# Reading a Nanobody Interface, One Change at a Time

The target is the protein component of ribonuclease P from a Flavobacteriales bacterium, possibly one domain of it. This protein partners with a catalytic RNA that trims precursor tRNAs. The binder is a nanobody, whose three variable loops, CDR1, CDR2 and CDR3, do most of the touching.

Target sequence: MFSFHKQERLNNKKRINKLFRSGKFFSQEPFQIYWLETKQEKNIIELLVSVPKKNIKFAVNRNIIKRMVKEAYRLNKKALQEQVNREKKSFSVAIIYMNNKIPSYLYVEKKIKLILERFTTII

Starting binder sequence: QVQLQESGGGLVQAGGSLRLSCAASGRTFILYYMGWFRQAPGKEREFVAAVDLSDGKTYYADSVKGRFTISRDNAKNTVFLQMNSLKPEDTAVYYCAGLAYDVDPKDPESYVYWGKGTQVTVSS

Predicted structure:
Amino acid sequence: MFSFHKQERLNNKKRINKLFRSGKFFSQEPFQIYWLETKQEKNIIELLVSVPKKNIKFAVNRNIIKRMVKEAYRLNKKALQEQVNREKKSFSVAIIYMNNKIPSYLYVEKKIKLILERFTTII
Amino acid sequence: QVQLQESGGGLVQAGGSLRLSCAASGRTFILYYMGWFRQAPGKEREFVAAVDLSDGKTYYADSVKGRFTISRDNAKNTVFLQMNSLKPEDTAVYYCAGLAYDVDPKDPESYVYWGKGTQVTVSS
């Protein structure tokens, strides 16, 4: 059973602000990713999933996409989390959906896997 | 990497008007809200107005409702603050701010990007 705990959710205002102000970023269509190494006692990745209103007008559709991304992350994060644990590092990460259409889950999961694989090579 | 640049501040007599502008540049696609905050000497920074960049919904502090109007030009990533019926109590440095995720637009601690500020002085 894979989990996505409350501690893995990036909701701390100071860390969010630092991520967007100073974080590194890359693209993996249909996503933009911001990331920043943080100094926390736990070896953890804190994740924020953003689906901008200007891209997806209705809240129900934004929530569907957010859930797809979170589910894909939850199911595919194991190798990355193990690496982060071994290296005793912590990160703030934002994944931002840039398209104006609702994607299929299979498409989202394919792209999230690529994002996580790239992450393991650059950290 | 978003930069915010205010303009339009100055000295005006009570009852007068000023229009502030804030231009956003860089990775502006990240922005959910743009807003205005102000800070008078010896006081904490306070919320003035904000606009939702997706649907244009506006938010105002009670102290400025009916006197100030926030608006935007989506084509240029610019917001404006029209300040009418100015009072000496409106004297402050006015800051433009950008918010990068969907939370309460009235809370200054949620805002990520800040301009350098523009002085507004209202004489009696």
């Amino acid at each position: 059973m894979f989990s996505f705990h409350k501690q893995e959710r990036l909701n701390n205002k100071k860390r969010i602000n630092k991520l967007f102000r100073s974080g590194k970023f890359f693209s993996q269509e249909p996503f933009q990713i911001y990331w920043l190494e943080t100094k926390q006692e736990k070896n953890i990745i804190e994740l924020l999933v953003s689906v901008p209103k200007k891209n997806i007008k209705f809240a129900v559709n934004r929530n569907i996409i957010k859930r797809m991304v979170k589910e894909a992350y939850r199911l595919n994060k194991k190798a990355l989390q193990e690496q982060v644990n071994r290296e005793k590092k912590s990160f703030s990460v934002a994944i931002i959906y840039m398209n104006n259409k609702i994607p299929s889950y299979l498409y989202v999961e394919k792209k999230i896997k690529l994002i996580l694989e790239r992450f393991t090579t650059i950290i | 990497q978003v930069q915010l640049q205010e303009s339009g501040g100055g000295l005006v007599q009570a009852g007068g008007s000023l229009r502030l502008s804030c231009a956003a540049s860089g990775r502006t696609f990240i922005l959910y809200y743009m807003g205005w905050f102000r800070q008078a000497p010896g006081k904490e920074r306070e919320f003035v107005a904000a606009v939702d960049l997706s649907d244009g919904k506006t938010y105002y502090a009670d102290s400025v409702k009916g006197r100030f109007t926030i608006s935007r030009d989506n084509a240029k990533n610019t917001v404006f603050l029209q300040m009418n019926s100015l009072k000496p109590e409106d004297t402050a440095v006015y800051y433009c701010a950008g918010l990068a995720y969907d939370v309460d637009p009235k809370d200054p601690e949620s805002y990520v990007y800040w301009g350098k500020g523009t002085q507004v002085t209202v004489s009696s």

Residues are numbered sequentially along each chain, not by an antibody scheme. Structures and outcomes alike are computed, not measured at the bench.

The site on the target combines a helix face (K13, I16, N17, F20, R21), neighbouring strands (F25, Q32, Y34, L48, S50, I96) and loops (P52, K53, K54, M98). It offers greasy and aromatic surface beside several positive charges. In the starting model, CDR3 of the binder runs along the helix, CDR1 covers the strands, and CDR2 faces the lysines K53 and K54.

Each design below makes one change to the current lead, which is replaced only when a design is predicted to bind better. Try answering each question before reading on.

## Design 1: Y113V

Q: If you tried Y113V in the binder, what outcome for binding would you anticipate?

A: A large predicted decline, so the starting binder stays the current lead. Y113, late in CDR3, lies against target F20 and its side chain hydrogen-bonds to F20's backbone. V113 keeps no steady contact with the target. Valine is smaller and has neither ring nor hydroxyl, so losing both contacts probably explains the drop, though this design cannot say which matters more.

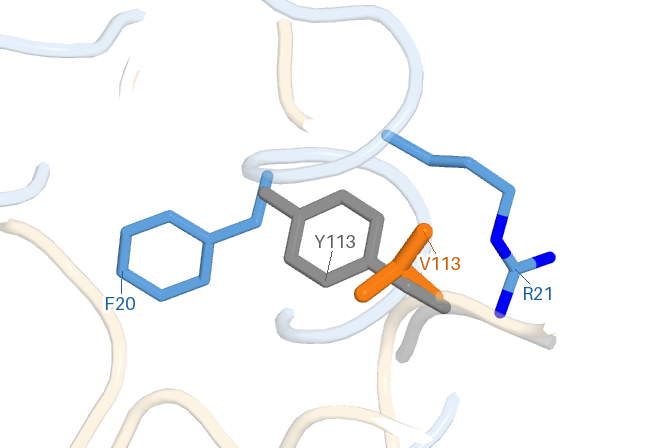
Y113V in close-up, with the old side chain in gray, the new one in orange, and target residues F20 and R21 in blue. Throughout, dashed lines are the polar contacts of just the one model drawn; a bond that most other predictions lack is treated as absent in the text.

## Design 2: Y101H

Q: Does Y101H leave the predicted binding affinity of the binder intact?

A: Yes, the prediction is about the same, and the current lead is unchanged. Y101 sits in CDR3 against target I16. H101 still rests on I16 and also reaches L48. Histidine is smaller than tyrosine but still a flat ring, which may be enough to preserve the contact; the extra touch on L48 brings no visible gain.

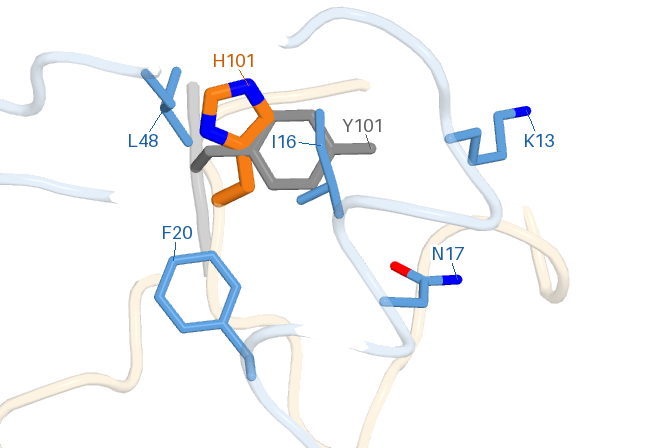
Y101H in close-up, with target residues K13, I16, N17, F20 and L48.

## Design 3: S110F

Q: Does S110F leave predicted binding unchanged?

A: No, predicted binding goes down, and the current lead stays. S110 in CDR3 only grazes target K13 and N17, whereas F110 lies firmly against K13. Nearby, Y111 gains a backbone hydrogen bond to N17, but V112 loses its own to R21. More contact at 110 is therefore not a better prediction here. A bulky, greasy ring beside a charged lysine is perhaps a poor match, and it may also disturb the neighbouring loop.

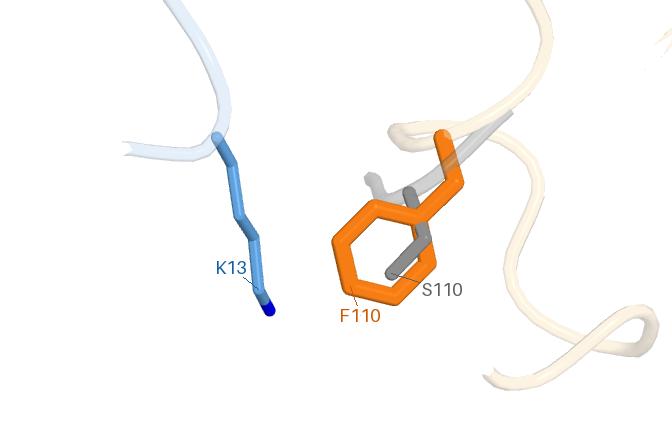
S110F in close-up, with target residue K13.

## Design 4: V112T

Q: Characterise the predicted binding outcome of V112T.

A: Improved binding, so V112T is carried forward as the current lead. V112 in CDR3 lies against target N17, F20 and R21, with a backbone hydrogen bond to R21. T112 keeps all of that and adds a hydrogen bond to N17. Threonine is close to valine in size but carries a hydroxyl, so the likely benefit is a polar partner for N17 at no cost in packing. Q1, at the binder's start, also gains a hydrogen bond to the backbone of G23, which may contribute.

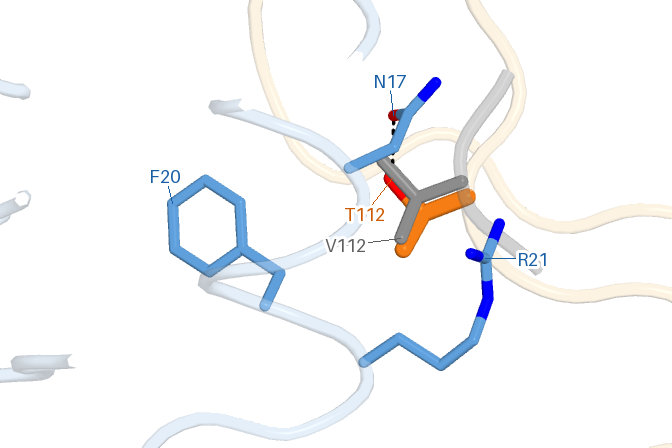
V112T in close-up, with target residues N17, F20 and R21.

## Design 5: Y111I

Q: Is the Y111I variant predicted to bind the target less well than the current lead?

A: No, just as well, to within a small margin; the lead with T112 stays. Y111 in CDR3 has only slight contact with target N17 and R21. I111 makes a backbone hydrogen bond to R21, and Y113 now touches R21 too, while T112 loses its packing against F20 and R21. These gains and losses may roughly cancel. The original side chain had little at stake here.

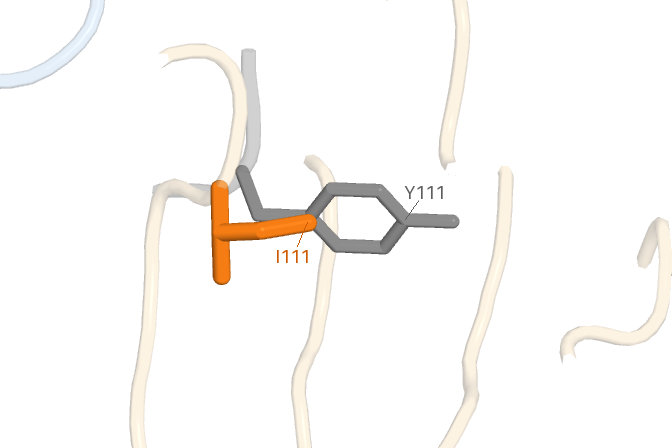
Y111I in close-up, where no target residue is close enough to be drawn.

## Design 6: T112I

Q: If you tried T112I in the binder, what outcome for binding would you anticipate?

A: A predicted decline, and T112 stays in the current lead. T112 hydrogen-bonds to target N17 while lying against N17, F20 and R21. I112 still covers all three but loses the hydrogen bond to N17 and the backbone one to R21. Isoleucine is greasy and cannot offer N17 a polar partner, which fits the gain seen when valine became threonine. Further off, the salt bridge from binder D102 to target K53 also disappears, so the loss may not be purely local.

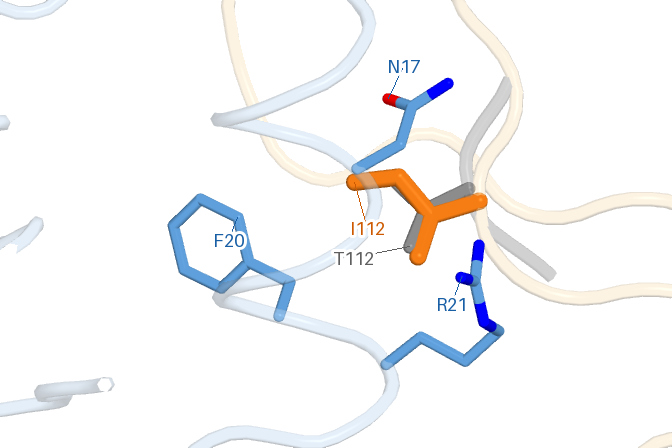
T112I in close-up, with target residues N17, F20 and R21.

## Design 7: E109D

Q: Does E109D leave the predicted binding affinity intact?

A: Yes, about the same, and the current lead does not change. E109 in CDR3 meets the target through its backbone, which hydrogen-bonds to N17. D109 does likewise. Aspartate is shorter but has the same charge, and the contact that counts here does not come from the side chain, so a small effect is reasonable. R27 loses its packing on target Y34, with no evident penalty.

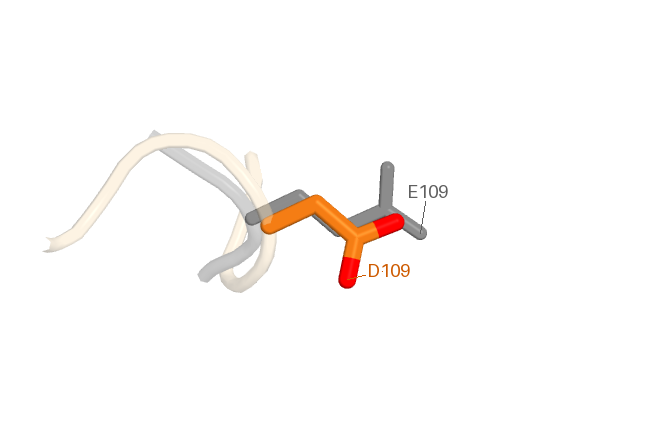
E109D in close-up, where no target residue is close enough to be drawn.

## Design 8: Y32Q

Q: Does Y32Q leave predicted binding unchanged?

A: No, predicted binding goes up, and Y32Q joins V112T in the current lead. Y32 in CDR1 hydrogen-bonds to target S50 and rests on P52. Q32 keeps P52 but not the bond to S50. Elsewhere I30 gains packing on Y34, while R27 loses its own there and D102 loses its salt bridge with K53. On balance more contacts vanish than appear, so they do not explain the improvement.

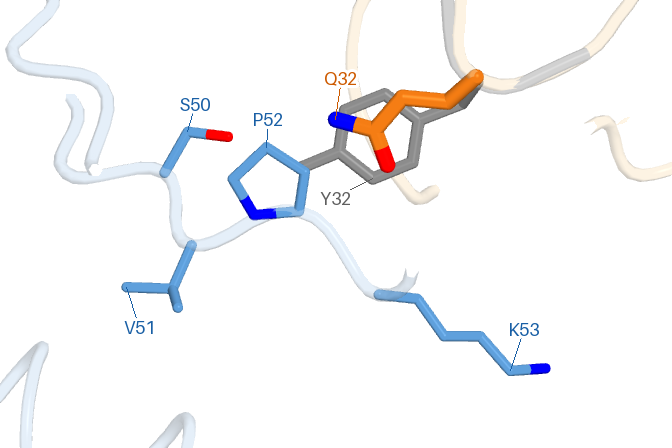
Y32Q in close-up, with target residues S50, V51, P52 and K53.

## Design 9: Y101W

Q: Characterise the predicted binding outcome of Y101W.

A: Essentially unchanged binding, and Y101 stays in the current lead. Tyrosine here touches only target I16; W101 spreads over K13, I16, N17 and F20. Tryptophan is larger, so wider contact is natural, yet the prediction does not reward it. Together with histidine's similar result, this suggests that position 101 tolerates different aromatic rings as long as I16 stays covered.

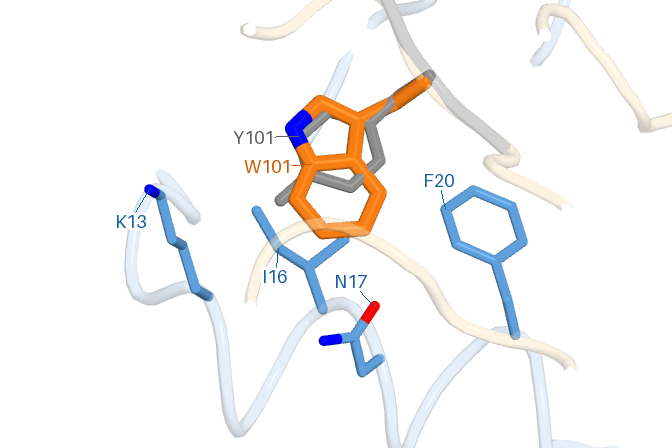
Y101W in close-up, with target residues K13, I16, N17 and F20.

## Design 10: S110A

Q: Is the S110A variant predicted to bind less well than the current lead?

A: No, about equally well; S110 is kept. Serine's faint contact with target K13 and N17 becomes an equally faint one with N17 alone. Alanine is small like serine but lacks its hydroxyl, so that hydroxyl appears to do little for binding here.

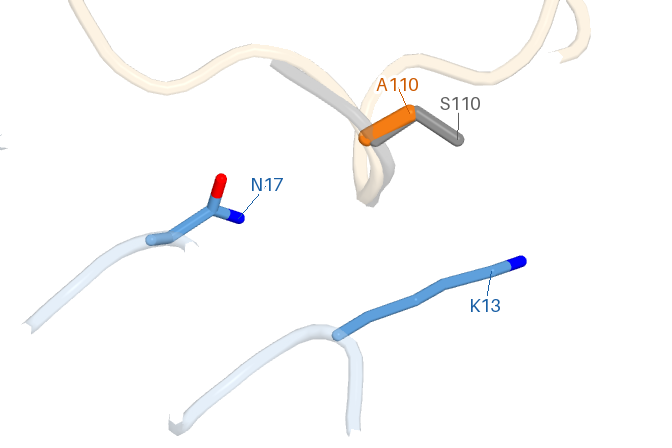
S110A in close-up, with target residues K13 and N17.

## Design 11: Y113V

Q: This change returns, now beside T112 and Q32. If you tried Y113V in this binder, what outcome would you anticipate?

A: A large predicted decline again, and Y113 stays. As before, the packing on target F20 and the hydrogen bond to its backbone both vanish, and V113 finds no steady replacement. This time T112 also loses its hydrogen bond to N17 and its packing on R21. The small side chain probably leaves F20 uncovered, and the neighbouring contacts seem to suffer with it.

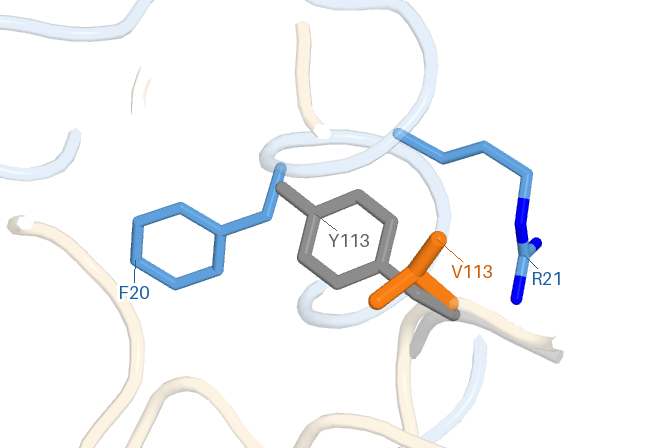
Y113V in the newer lead, in close-up with target residues F20 and R21.

## Design 12: F29Q

Q: Does F29Q leave the predicted binding affinity intact?

A: No, predicted affinity drops, and F29 stays in the current lead. F29 in CDR1 lies against target Q32 and M98, while its backbone hydrogen-bonds to K54. Q29 retains only the backbone bond. Glutamine is polar and has no ring, so it is probably a weaker partner for greasy M98. I30 also loses its contact with F20, while Y101 gains one there.

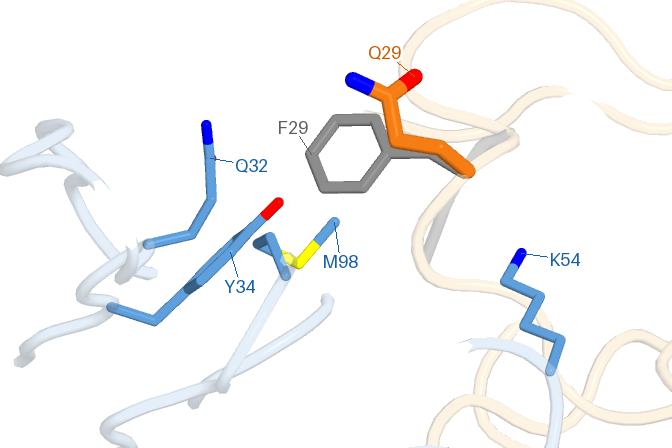
F29Q in close-up, with target residues Q32, Y34, K54 and M98.

## Design 13: S54G

Q: Does S54G leave predicted binding unchanged?

A: No, predicted binding goes up, and S54G is carried forward with V112T and Y32Q. S54 in CDR2 rests on target K53 and K54; G54, with no side chain, makes only light contact with them. Meanwhile binder D55 settles against K53, and binder Q32 gains a hydrogen bond to S50. One plausible reading is that removing the serine side chain makes room for these better-suited partners.

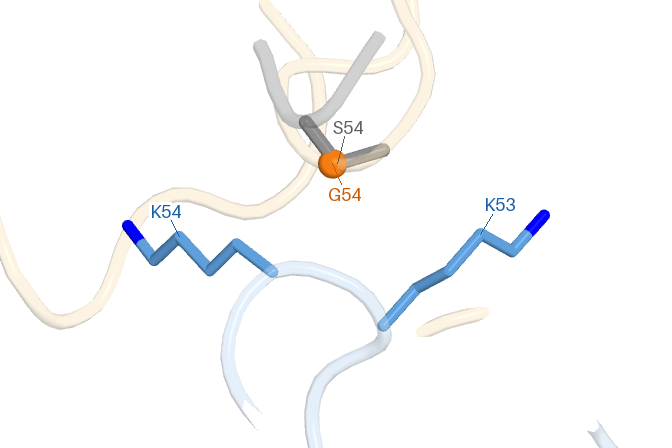
S54G in close-up, with target residues K53 and K54.

## Design 14: S110A

Q: With G54 now in place, how would you characterise the predicted binding outcome of S110A?

A: Unchanged binding, to a close approximation, and the current lead keeps S110. Both serine and alanine have only marginal contact with target K13 and N17. The repeat agrees with the earlier result: at this spot, one small side chain serves about as well as another.

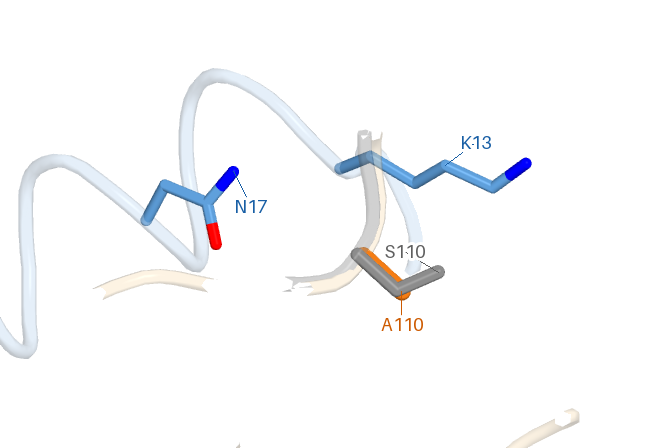
S110A in the newer lead, in close-up with target residues K13 and N17.

## Design 15: Y113F

Q: Is the Y113F variant predicted to bind less well than the current lead?

A: No, about as well, though Y113 is retained. F113 still lies against target F20 but loses the hydrogen bond to its backbone, since phenylalanine lacks tyrosine's hydroxyl. I30 also loses contact with F20 and I96. Set beside the heavy losses with valine, this suggests that the aromatic ring matters far more at 113 than the hydrogen bond.

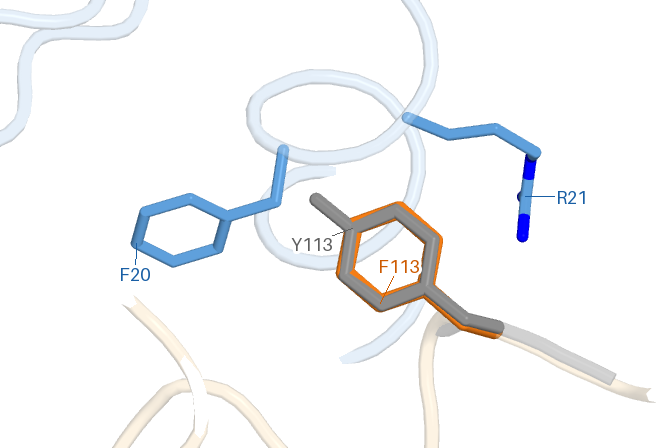
Y113F in close-up, with target residues F20 and R21.

## Design 16: A100F

Q: If you tried A100F in the binder, what outcome for binding would you anticipate?

A: A large predicted decline, so A100 stays in the current lead. A100 in CDR3 makes a small contact with target F20, and F100 touches F20 too. However, Y113 loses its packing on F20, and I30 loses I96. The much bigger ring probably crowds out partners that were already well placed.

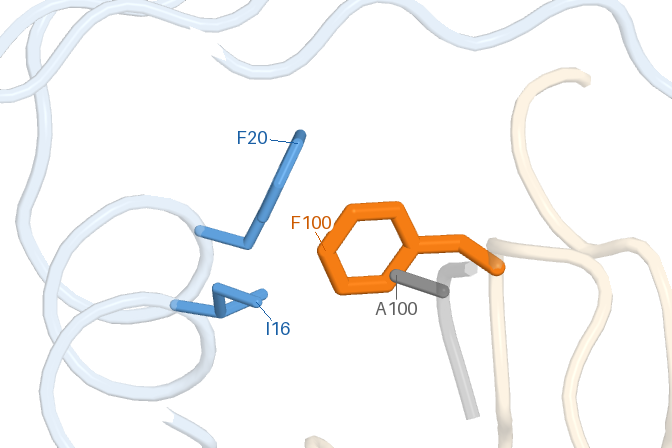
A100F in close-up, with target residues I16 and F20.

## Design 17: S110T

Q: Does S110T leave the predicted binding affinity intact?

A: Yes, about the same, and S110 stays. T110 rests more firmly on target K13 than serine does, without a predicted benefit. Threonine is only slightly larger than serine, so the position seems to accept modest growth, unlike the full phenylalanine ring.

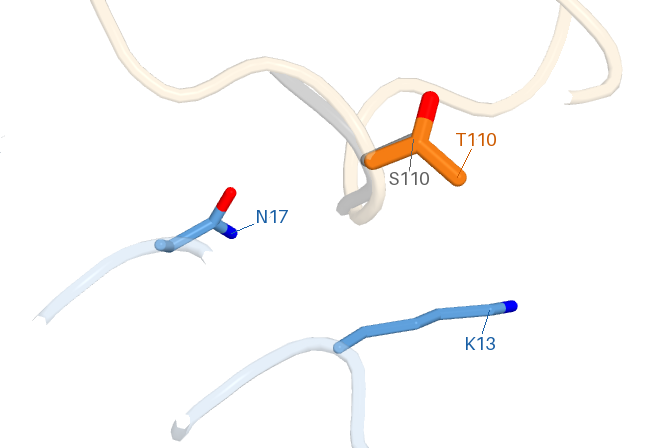
S110T in close-up, with target residues K13 and N17.

## Design 18: D52W

Q: Does D52W leave predicted binding unchanged?

A: No, predicted binding goes down sharply, and D52 stays. D52 in CDR2 forms a salt bridge with target K53. W52 lies against K53 but carries no charge, and D55 loses both its packing and its salt bridge there. D102 moves in against K53, without making up the difference. Losing negative charge opposite a lysine is the likely reason.

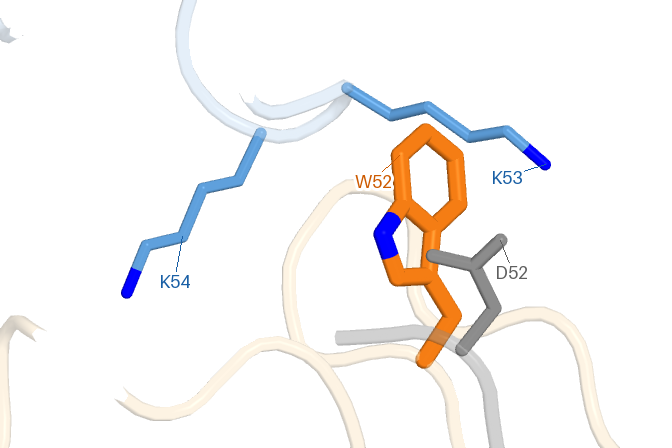
D52W in close-up, with target residues K53 and K54.

## The overall best design

The last lead standing carries V112T, Y32Q and S54G, and is predicted to bind far better than the starting binder. Whether it binds in reality is unknown.

Final binder sequence: QVQLQESGGGLVQAGGSLRLSCAASGRTFILQYMGWFRQAPGKEREFVAAVDLGDGKTYYADSVKGRFTISRDNAKNTVFLQMNSLKPEDTAVYYCAGLAYDVDPKDPESYTYWGKGTQVTVSS

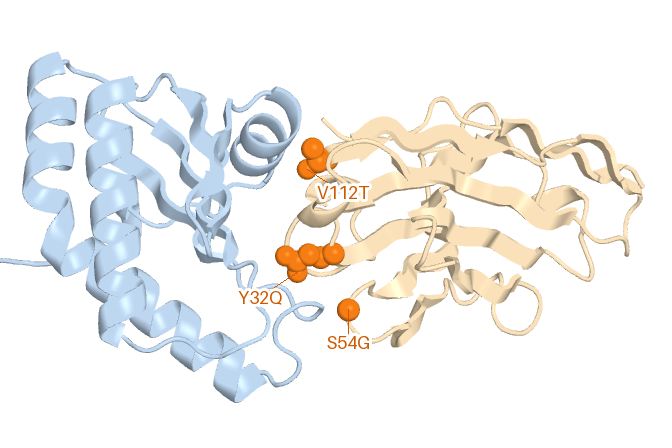
The whole final complex, with the target in pale blue, the binder in pale orange, and the side chains that differ from the start as orange spheres.

## What this target wants from a binder

The predictions favor an aromatic ring at 113 over target F20: tyrosine and phenylalanine do about equally well, while valine fails badly twice. Next to it, 112 wants a side chain that covers N17, F20 and R21 and also offers N17 a hydrogen bond. Threonine does both; valine and isoleucine do less well.

Around these anchors, space is limited. Position 100 favors small alanine over phenylalanine. Position 110 accepts serine, alanine or threonine, but not phenylalanine without a cost. Position 101 is more forgiving, with tyrosine, histidine and tryptophan all similar over I16. Y111I and E109D also change little, so those positions look like poor places to seek large gains.

On the lysine side, keep negative charge facing K53. D52 matters strongly in the one replacement tried, although D55's contacts were lost at the same time. Glycine at 54 is favored over serine, perhaps because it lets neighbours meet the target better. In CDR1, greasy, aromatic F29 suits the M98 area better than glutamine does. Glutamine at 32 is favored over tyrosine, but for reasons the contacts leave open.

Above all, avoid judging a change by how much it touches. Several larger side chains here gain contact yet bring no predicted benefit, or do harm. The predictions favor matching the chemistry of each spot and leaving good neighbours undisturbed.